# An antibody Fv against a Streptomyces DUF2690 domain-containing protein

The target was a DUF2690 domain-containing protein from Streptomyces: DLERRVNLRLRRQVLLLCAAMVTPAAVVHASRTTASQPAARPPVCTLRSCEGRNPRTTACEDPVTTASHTAADGARLEIRLSPSCRAGWIRAWPTHPGFGIEITGPDARPQSAVEGARPAGGEVTTTTMIAAPHPGSLRACYYPSLGHPGRECFYGTRAP

The starting Fv, numbered sequentially along each chain, was: VH: QVQLQQSGPEVVKPGASVKMSCKASGYTFTSDPMHWVRQKPGQGLDWIGYIDFDNGKTDYDEKFKGKATLTSDTSTSTAYMELSSLRSEDTAVYYCARLHYNRETRTITIYWGQGTLVTVSS VL: DIVMTQSPDSLAVSLGERVTMNCKSSQSVYLLYLNKDALAWYQQKPGQSPKLLIYWASTRASGVPDRFSGSGSGTDFTLTISSVQAEDVAVYYCQQFDDYWTFGGGTKLEIK

Predicted starting complex, target first:
């Protein structure tokens, strides 16, 4: 079902090469012909096996932004998706320390969340990855601080 | 010691406006928004809205849009609420309240003002 | 909007009795990034401001007697008074603070 979901915005990006993996297979490189399309490498994880992994250090090298949001306090948030890993996460540029970010799938599962301090030098804050069999059902929420009254939530699809 | 001191009671005629105040003292926490809550006689608590001292940002429950206007003066740590076009059903006690979250201990303190009674009487 | 529904509307009990009252939210008030339910209980005596009793669903606020306890998670919450005292006559409100603030309608506690 993820394969059909990729058809919307990610069809061409699903065809992206998984690069930079050290494969154990000299066998994998036995094909010296240049006549074929580049072979898709197996992703290092998919769906559930990606859960909890750091997206910056995991070789899901085809991420795209499927939704973005600018919060009332000026923080910026993105829902990121790797079609090959079928996994999603949040990238955030907060404006204050003590913020919270959460990403959840359908039925509140799977999920990942971070309570963070504002990074020095404007570094991005990310959640870990969650399985994204249905990317349009990923929900991201931003909490500027607990004392501030409202959370701001958005989904990983095109605007409904 | 943190205190929220509200202005005194008001008696006004229908159609009038009233502006009340809530002064925070004993602690400087401009990052915590000020909330306002209405309680009609013998009834429960209705959240009105909030104002953020840092940037003046406000938001209101839908039924108070156009009725309540929240402002602040950060130099005096004072929040204000103006109620316009008052009617008899606006007779109530109006509270200010502030939630403080200690991130290190994950503890919450909620401070309430003593309330301002507004009586709308013909 | 998250709707908070309290039951019962009122209770009348004898001194020393155990009392429970309930609060339901129309949707979960769980804050994933804190692993806490954003749920508070207040006591309000006539002519007074609300007083915080419980936050995080089950954490007693400073200075609140041990006879007050909170329980529940997600959408279903309970406030318990283990042995009611005369000074406990009040209206009790639950409140969510996950998405803005909303309050339950209150439960009035009286002594028979």
């Amino acid at each position: 079902d993820l394969e059909r979901r990729v058809n919307l915005r990610l069809r061409r990006q699903v065809l992206l090469l998984c690069a930079a993996m050290v494969t154990p297979a000299a066998v994998v490189h036995a094909s010296r012909t240049t006549a074929s399309q580049p072979a898709a490498r197996p992703p290092v994880c998919t769906l559930r096996s990606c859960e909890g992994r750091n997206p910056r250090t995991t070789a899901c090298e085809d991420p795209v932004t499927t939704a973005s949001h600018t919060a009332a306090d000026g923080a910026r948030l993105e829902i990121r998706l790797s079609p090959s890993c079928r996994a999603g996460w949040i990238r955030a540029w907060p404006t204050h320390p003590g913020f919270g970010i959460e990403i959840t799938g359908p039925d509140a599962r799977p999920q990942s969340a971070v309570e963070g301090a504002r990074p020095a030098g404007g570094e991005v804050t990310t959640t870990t990855m969650i399985a994204a069999p249905h990317p349009g059902s990923l929900r991201a929420c931003y909490y500027p601080s607990l004392g501030h009254p409202g959370r701001e939530c958005f989904y990983g699809t095109r605007a409904p | 010691q943190v205190q929220l001191q509200q202005s005194g009671p008001e008696v006004v005629k229908p159609g009038a406006s009233v502006k009340m105040s809530c002064k925070a003292s004993g602690y400087t926490f401009t990052s915590d928004p000020m909330h306002w809550v209405r309680q009609k006689p013998g009834q429960g608590l209705d959240w009105i809205g909030y104002i953020d001292f840092d940037n003046g940002k406000t938001d209101y429950d839908e039924k108070f849009k156009g009725k309540a206007t929240l402002t602040s003066d950060t130099s005096t740590s004072t929040a204000y609420m103006e109620l316009s076009s008052l009617r008899s059903e606006d007779t109530a006690v109006y509270y200010c309240a502030r939630l403080h979250y200690n991130r290190e201990t994950r503890t919450i303190t909620i401070y309430w003002g003593q309330g301002t009674l507004v009586t709308v009487s013909s | 909007d998250i709707v908070m529904t309290q039951s019962p509307d009122s209770l009348a009990v004898s001194l020393g009795e155990r009392v429970t009252m309930n609060c339901k939210s129309s949707q979960s008030v769980y804050l994933l990034y804190l692993n806490k339910d954003a749920l508070a209980w207040y006591q309000q005596k006539p002519g007074q401001s609300p007083k915080l009793l419980i936050y995080w669903a089950s954490t007693r606020a400073s200075g609140v007697p041990d006879r007050f306890s909170g329980s529940g998670s997600g959408t279903d919450f309970t406030l318990t008074i283990s042995s009611v005292q005369a000074e406990d006559v009040a209206v009790y409100y639950c409140q969510q603070f996950d998405d803005y603030w909303t309050f339950g309608g209150g439960t009035k506690l009286e002594i028979k």

All structures and binding changes here came from a computational model judging predicted interfaces, not from measurement.

## The target's L146 loop and neighboring strands

The first candidate, heavy-chain P33S/Y101N, was evaluated for its effect on binding, and the prediction was strongly unfavorable. In the starting design, our first reference, P33 in CDR-H1 had rested against target G147 and H148, and Y101 in CDR-H3 against target L146. The candidate had no reliable pose. Both substitutions put small polar groups where rings had covered the target loop, a plausible cost that could not be assigned to either alone.

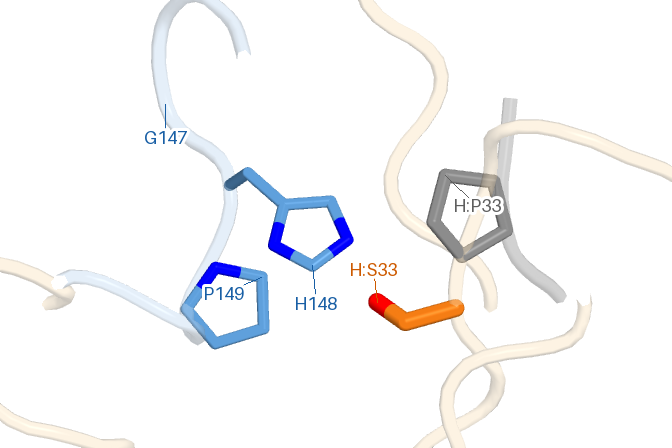
Heavy-chain P33S near target G147, H148 and P149, with the old side chain gray, the new one orange and target residues blue. Dashes in these pictures mark polar contacts in a single prediction; a bond that most other predictions lack is treated as absent in the text.

Heavy-chain P33V with light-chain Y33W looked like an improvement in the model. Valine kept the contact with target H148 but gave up G147. In CDR-L1, tyrosine had lain against target G100, E115 and Y143; tryptophan retained these and reached F99, A113, S145 and L146, although the backbone hydrogen bond to E102 dropped out. Elsewhere, heavy-chain H35 gained a hydrogen bond to the target G147 backbone, and light-chain L32 met target P110.

Glycine leaves a strand's surface open, so a broad indole may have suited the area over target G100. Neither substitution was tested alone, however, and both passed into the new reference.

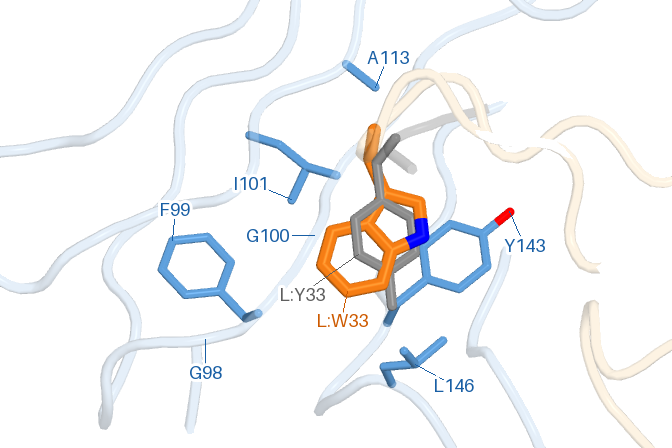
Light-chain Y33W among target F99, G100, A113, Y143 and L146.

Relative to that reference, heavy-chain L99Y/Y101R was predicted to be highly detrimental. Both CDR-H3 residues had packed against target L146, and the model could not place the candidate with confidence. An exposed leucine generally favors close, nonpolar neighbors, so a bulkier ring at 99, a charge at 101, or both may have spoiled its surroundings.

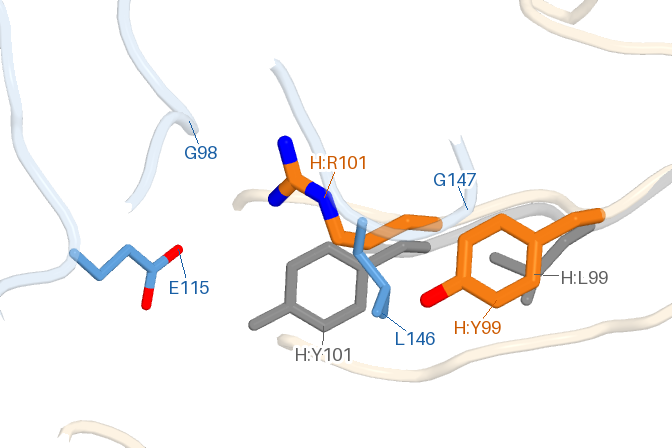
Heavy-chain L99Y/Y101R laid onto the reference pose near target E115, L146 and G147.

## CDR-L1 and the target strands

When light-chain L32F was evaluated, the computed call was strongly unfavorable. Leucine had fitted along target P110, Q111, S112 and A113, whereas phenylalanine yielded no dependable complex. Since both are hydrophobic, shape was the likelier problem: a rigid ring may not have fitted where the branched chain lay.

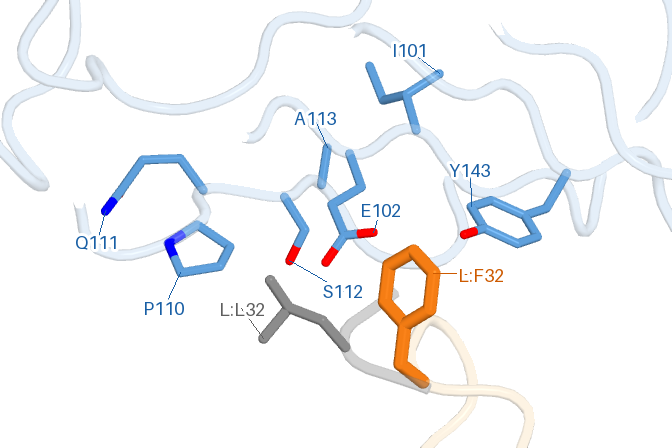
Light-chain L32F beside target P110, Q111, S112 and A113.

Honestly, light-chain L32W/D98W looked like a big step backward in the prediction. L32 had occupied that same stretch, and D98 in CDR-L3 had formed a salt bridge with target R151. No convincing pose emerged. The candidate repeated the aromatic bulk at 32 while removing a charge partner for the arginine, and either could have been enough.

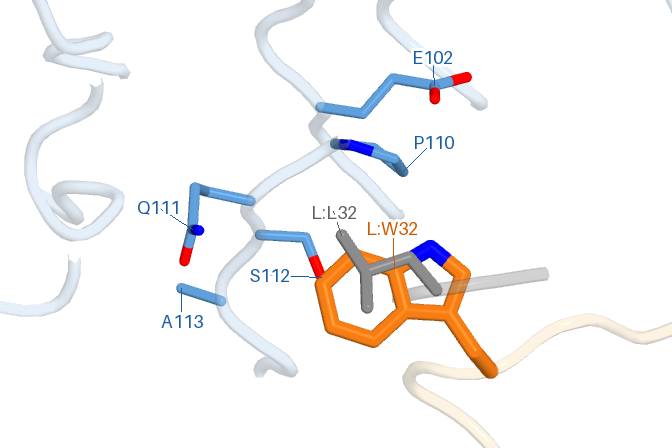
Light-chain L32W near target E102 and P110 through A113.

Heavy-chain L99M with light-chain W33N was expected to be very detrimental to binding. L99 had touched target L146, while W33 had spanned the strands and the loop, from target F99 and G100 to Y143 and L146. The candidate's placement was uncertain. Asparagine could hardly have covered the indole's footprint, but methionine's different shape might also have mattered.

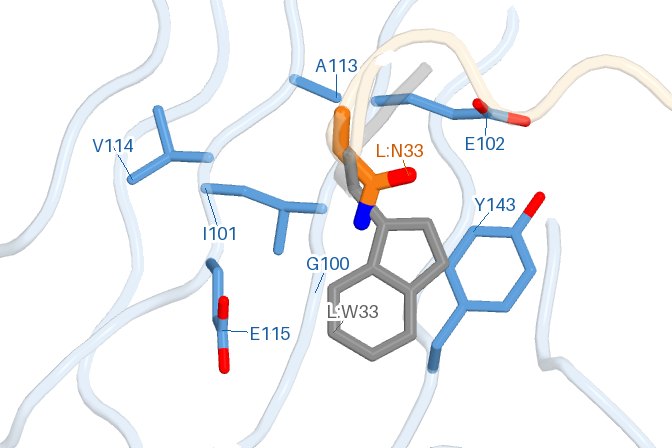
Light-chain W33N laid onto the reference pose near target G100, A113, E115 and Y143.

## Around target L146 and R151

Light-chain F97V drew a strongly unfavorable prediction. The CDR-L3 phenylalanine had leaned on target L146, and with valine the model found no trustworthy arrangement. Keeping the position hydrophobic was apparently insufficient; the ring's size or flatness may have been needed.

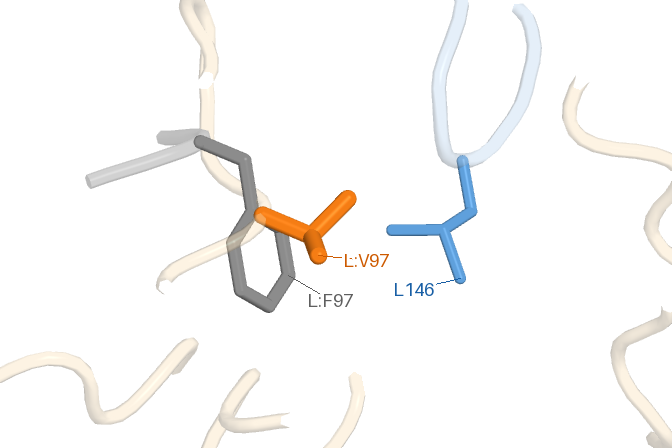
Light-chain F97V beside target L146.

Light-chain D99W looked like a major setback in the model. Aspartate had both packed against target R151 and formed a salt bridge with it, while the candidate lacked a credible pose. Tryptophan can stack on arginine, but here the lost charge, the added bulk or both seemed to outweigh that possibility.

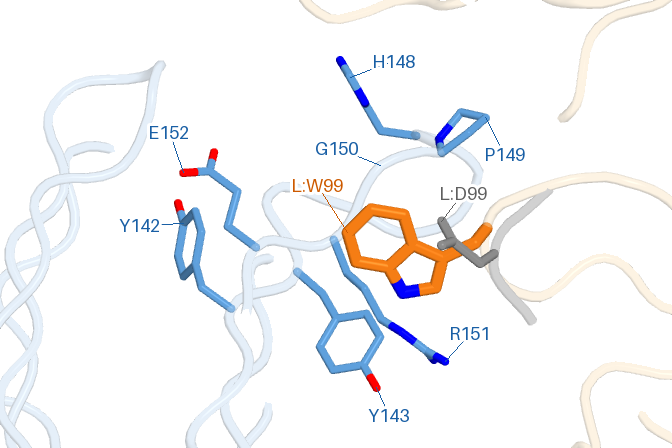
Light-chain D99W laid onto the reference pose near target P149, G150 and R151.

Heavy-chain L99W with light-chain L34N was likely, by the model's account, to be severely detrimental. Both leucines had contacted target L146, and light-chain L34 had also touched E115. No pose could be trusted afterward. Crowding at 99 or the short polar amide at 34 could explain this. Heavy-chain L99 had only been changed alongside another residue, so its own tolerance remained unknown.

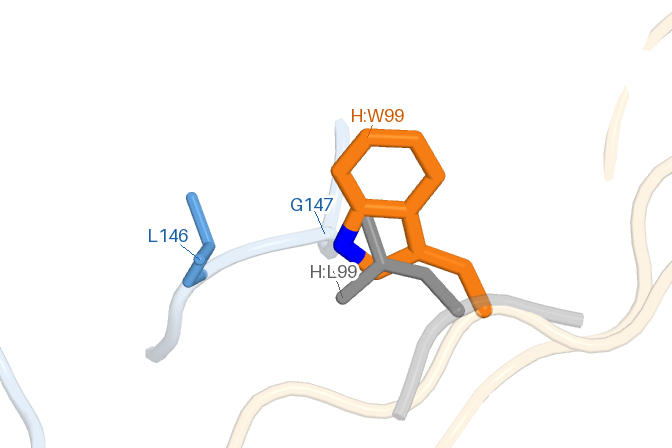
Heavy-chain L99W laid onto the reference pose beside target L146 and G147.

Light-chain F97Y was evaluated next, and the predicted effect was neutral. Unlike phenylalanine, tyrosine made no persistent contact with target L146 or any other target residue, and heavy-chain R103 lost its packing against target E115. That these losses cost so little suggested that the ring mattered for something else, perhaps supporting the antibody's own loops. The reference kept F97.

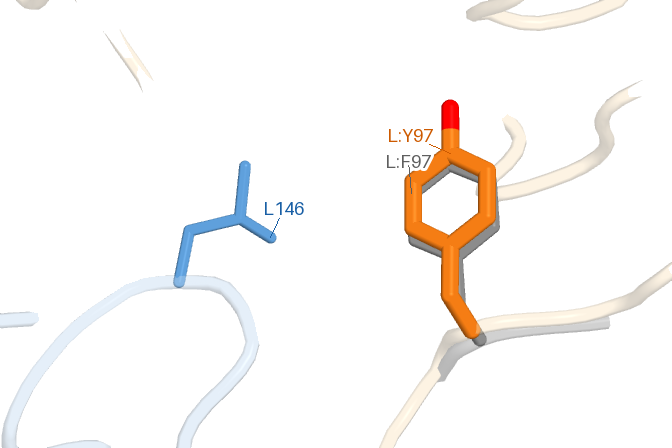
Light-chain F97Y near target L146.

The light-chain F97I candidate looked like a long step backward in the computed comparison. Phenylalanine's contact with target L146 gave way to an unresolved binding mode. Isoleucine and valine are both beta-branched and lack a ring, so their results, set beside tyrosine's, pointed to a need for aromatic shape.

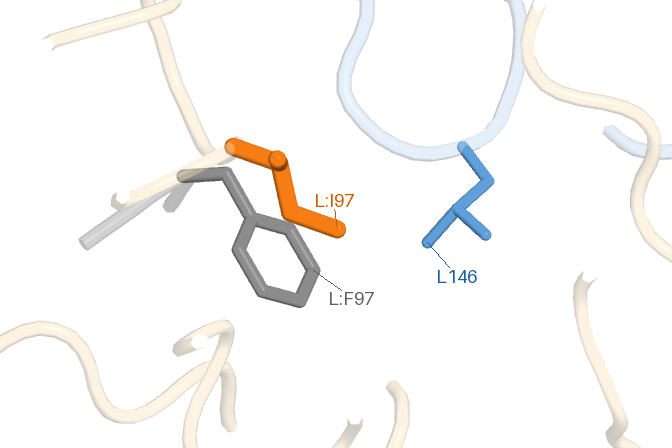
Light-chain F97I next to target L146.

Light-chain D98E was predicted to be beneficial relative to the reference. Aspartate had formed a salt bridge with target R151, and glutamate did the same, so the contacts alone did not explain the gain. The extra methylene may have let the carboxylate meet the arginine with less strain. E98 was carried into the new reference.

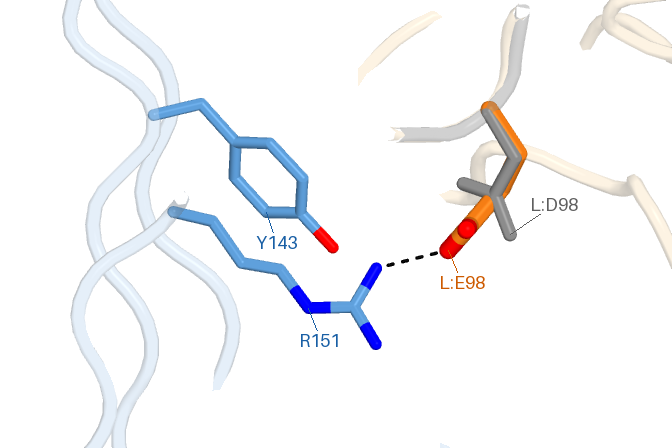
Light-chain D98E near target Y143 and R151, with the old binder laid onto the new pose.

## The surface from target E115 to P149

For light-chain L34K, the modelled call on binding was favorable. In the current reference, leucine had contacted only target L146. Lysine preserved that contact, packed against target E115 and formed a salt bridge with it. Nearby, light-chain W33 gained target E102 but lost A113, while light-chain L32 lost target P110 and light-chain F97 lost target L146.

Lysine seemed suited to this boundary because its hydrocarbon stem could cover the leucine while its charged tip met the glutamate. This candidate became the reference.

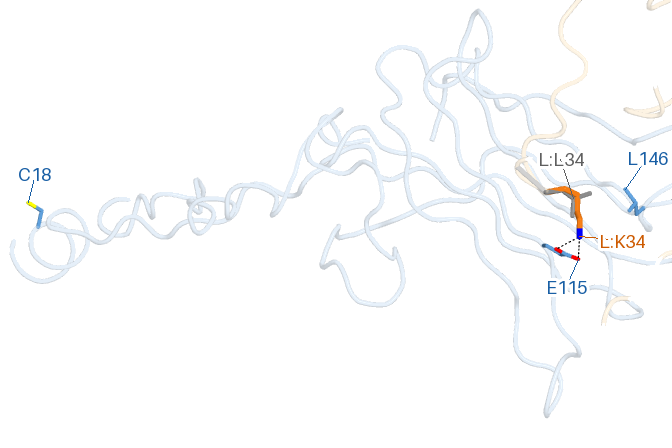
Light-chain L34K beside target E115 and L146.

Honestly, heavy-chain Y101L looked like a wash in the model. Leucine packed against target L146 just as tyrosine had, suggesting that nonpolar cover mattered more here than a ring or hydroxyl. That reading also fitted the earlier asparagine and arginine candidates, though each had carried another substitution. Y101 stayed.

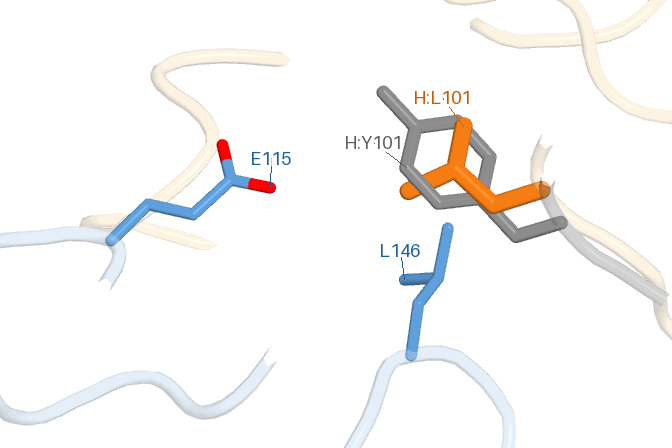
Heavy-chain Y101L near target E115 and L146.

Light-chain L32I/Y100F was expected to be neutral for binding. Isoleucine retained leucine's contacts with target E102 and Q111 but not A113. In CDR-L3, phenylalanine retained tyrosine's contact with target P149 but not G150, and light-chain W33 also lost target E102. Both substitutions preserved approximate size and character, which may have kept the essential packing intact. Neither was adopted.

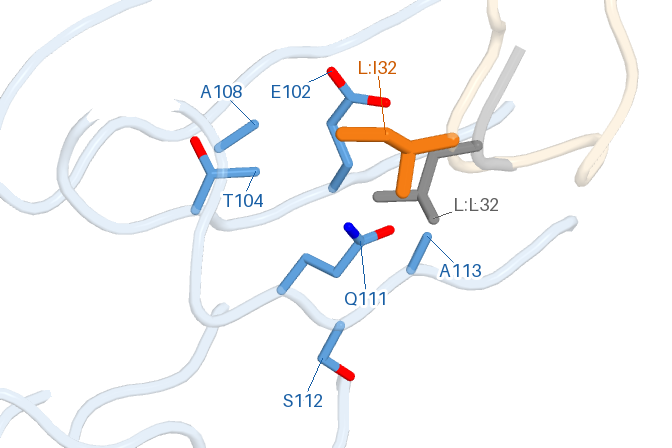
Light-chain L32I near target E102, Q111, S112 and A113.

Heavy-chain I108A received a strongly unfavorable computed call. Isoleucine in CDR-H3 had packed against target L146, whereas alanine only grazed it. Heavy-chain R103 picked up target G98, evidently without compensating. The shortened side chain probably left a gap in the hydrophobic wall around the target leucine.

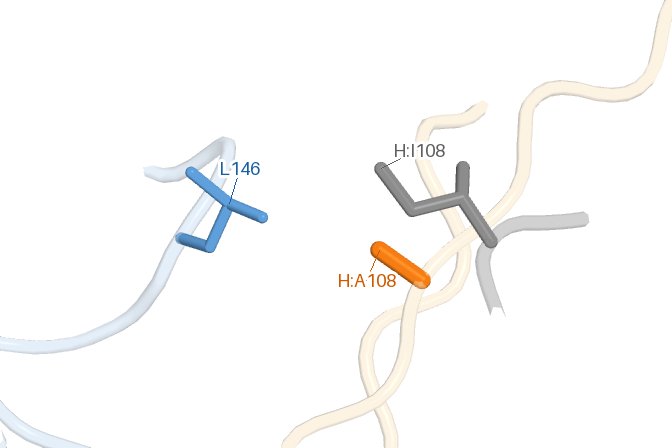
Heavy-chain I108A beside target L146.

Light-chain K34T/Y100Q looked like a step backward in the prediction. Threonine lost lysine's packing and salt bridge with target E115 and scarcely reached L146. Glutamine only brushed target P149, where tyrosine had covered P149 and G150. Heavy-chain Y50 gained a hydrogen bond to the target P149 backbone, while light-chain W33 lost target E102. The missing charge pair and the missing ring-on-proline packing were both plausible costs, and the reference stood.

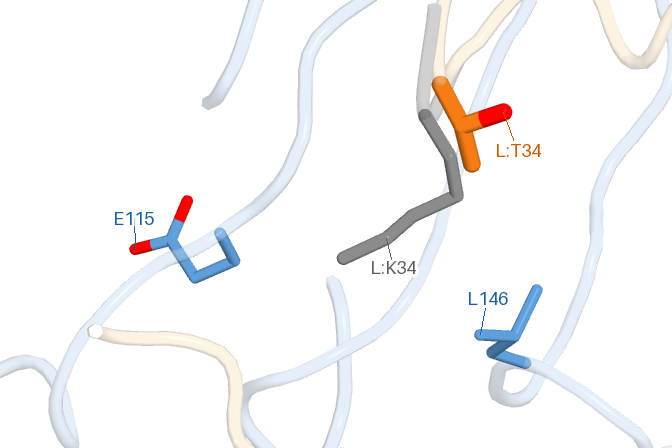
Light-chain K34T near target E115 and L146.

## The whole interface

The best design carried heavy-chain P33V and light-chain Y33W/L34K/D98E. It was predicted to bind far better than the starting Fv, with a confidently modelled interface.

Its sequence was: VH: QVQLQQSGPEVVKPGASVKMSCKASGYTFTSDVMHWVRQKPGQGLDWIGYIDFDNGKTDYDEKFKGKATLTSDTSTSTAYMELSSLRSEDTAVYYCARLHYNRETRTITIYWGQGTLVTVSS VL: DIVMTQSPDSLAVSLGERVTMNCKSSQSVYLLWKNKDALAWYQQKPGQSPKLLIYWASTRASGVPDRFSGSGSGTDFTLTISSVQAEDVAVYYCQQFEDYWTFGGGTKLEIK

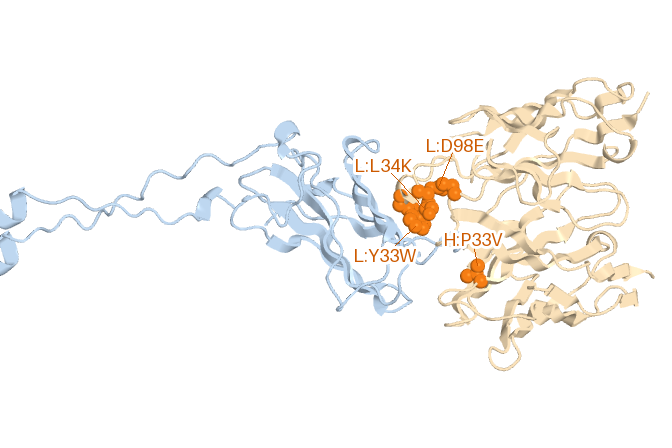
The final complex, with the target pale blue, the binder pale orange and side chains that differ from the start as orange spheres.

The predictions favored a hydrophobic enclosure for target L146, supplied by heavy-chain L99, Y101 and I108 and light-chain W33, K34 and W56. Heavy-chain 108 needed more bulk than alanine, while 101 accepted tyrosine or leucine. Further along the target loop, heavy-chain V33 met H148, and an aromatic residue at light-chain 100 appeared to suit P149. Over the strands, the favored arrangement was a broad ring at light-chain 33 beside leucine or isoleucine at 32, although the evidence for tryptophan and isoleucine came from paired substitutions.

The model also favored complementary charges around that enclosure: lysine at light-chain 34 for target E115, and glutamate at light-chain 98 for target R151. Light-chain D99 was best left in place, where it packed against target R151 and hydrogen-bonded to the G150 and R151 backbone in the final complex.

The clearest things to avoid, by these predictions, were aromatic bulk at light-chain 32, tryptophan at light-chain 99, alanine at heavy-chain 108, and beta-branched replacements for the ring at light-chain 97, which seemed to matter even without a steady target contact. Candidates that replaced heavy-chain L99 or put asparagine or arginine at heavy-chain 101 also fared poorly, though those effects were never isolated.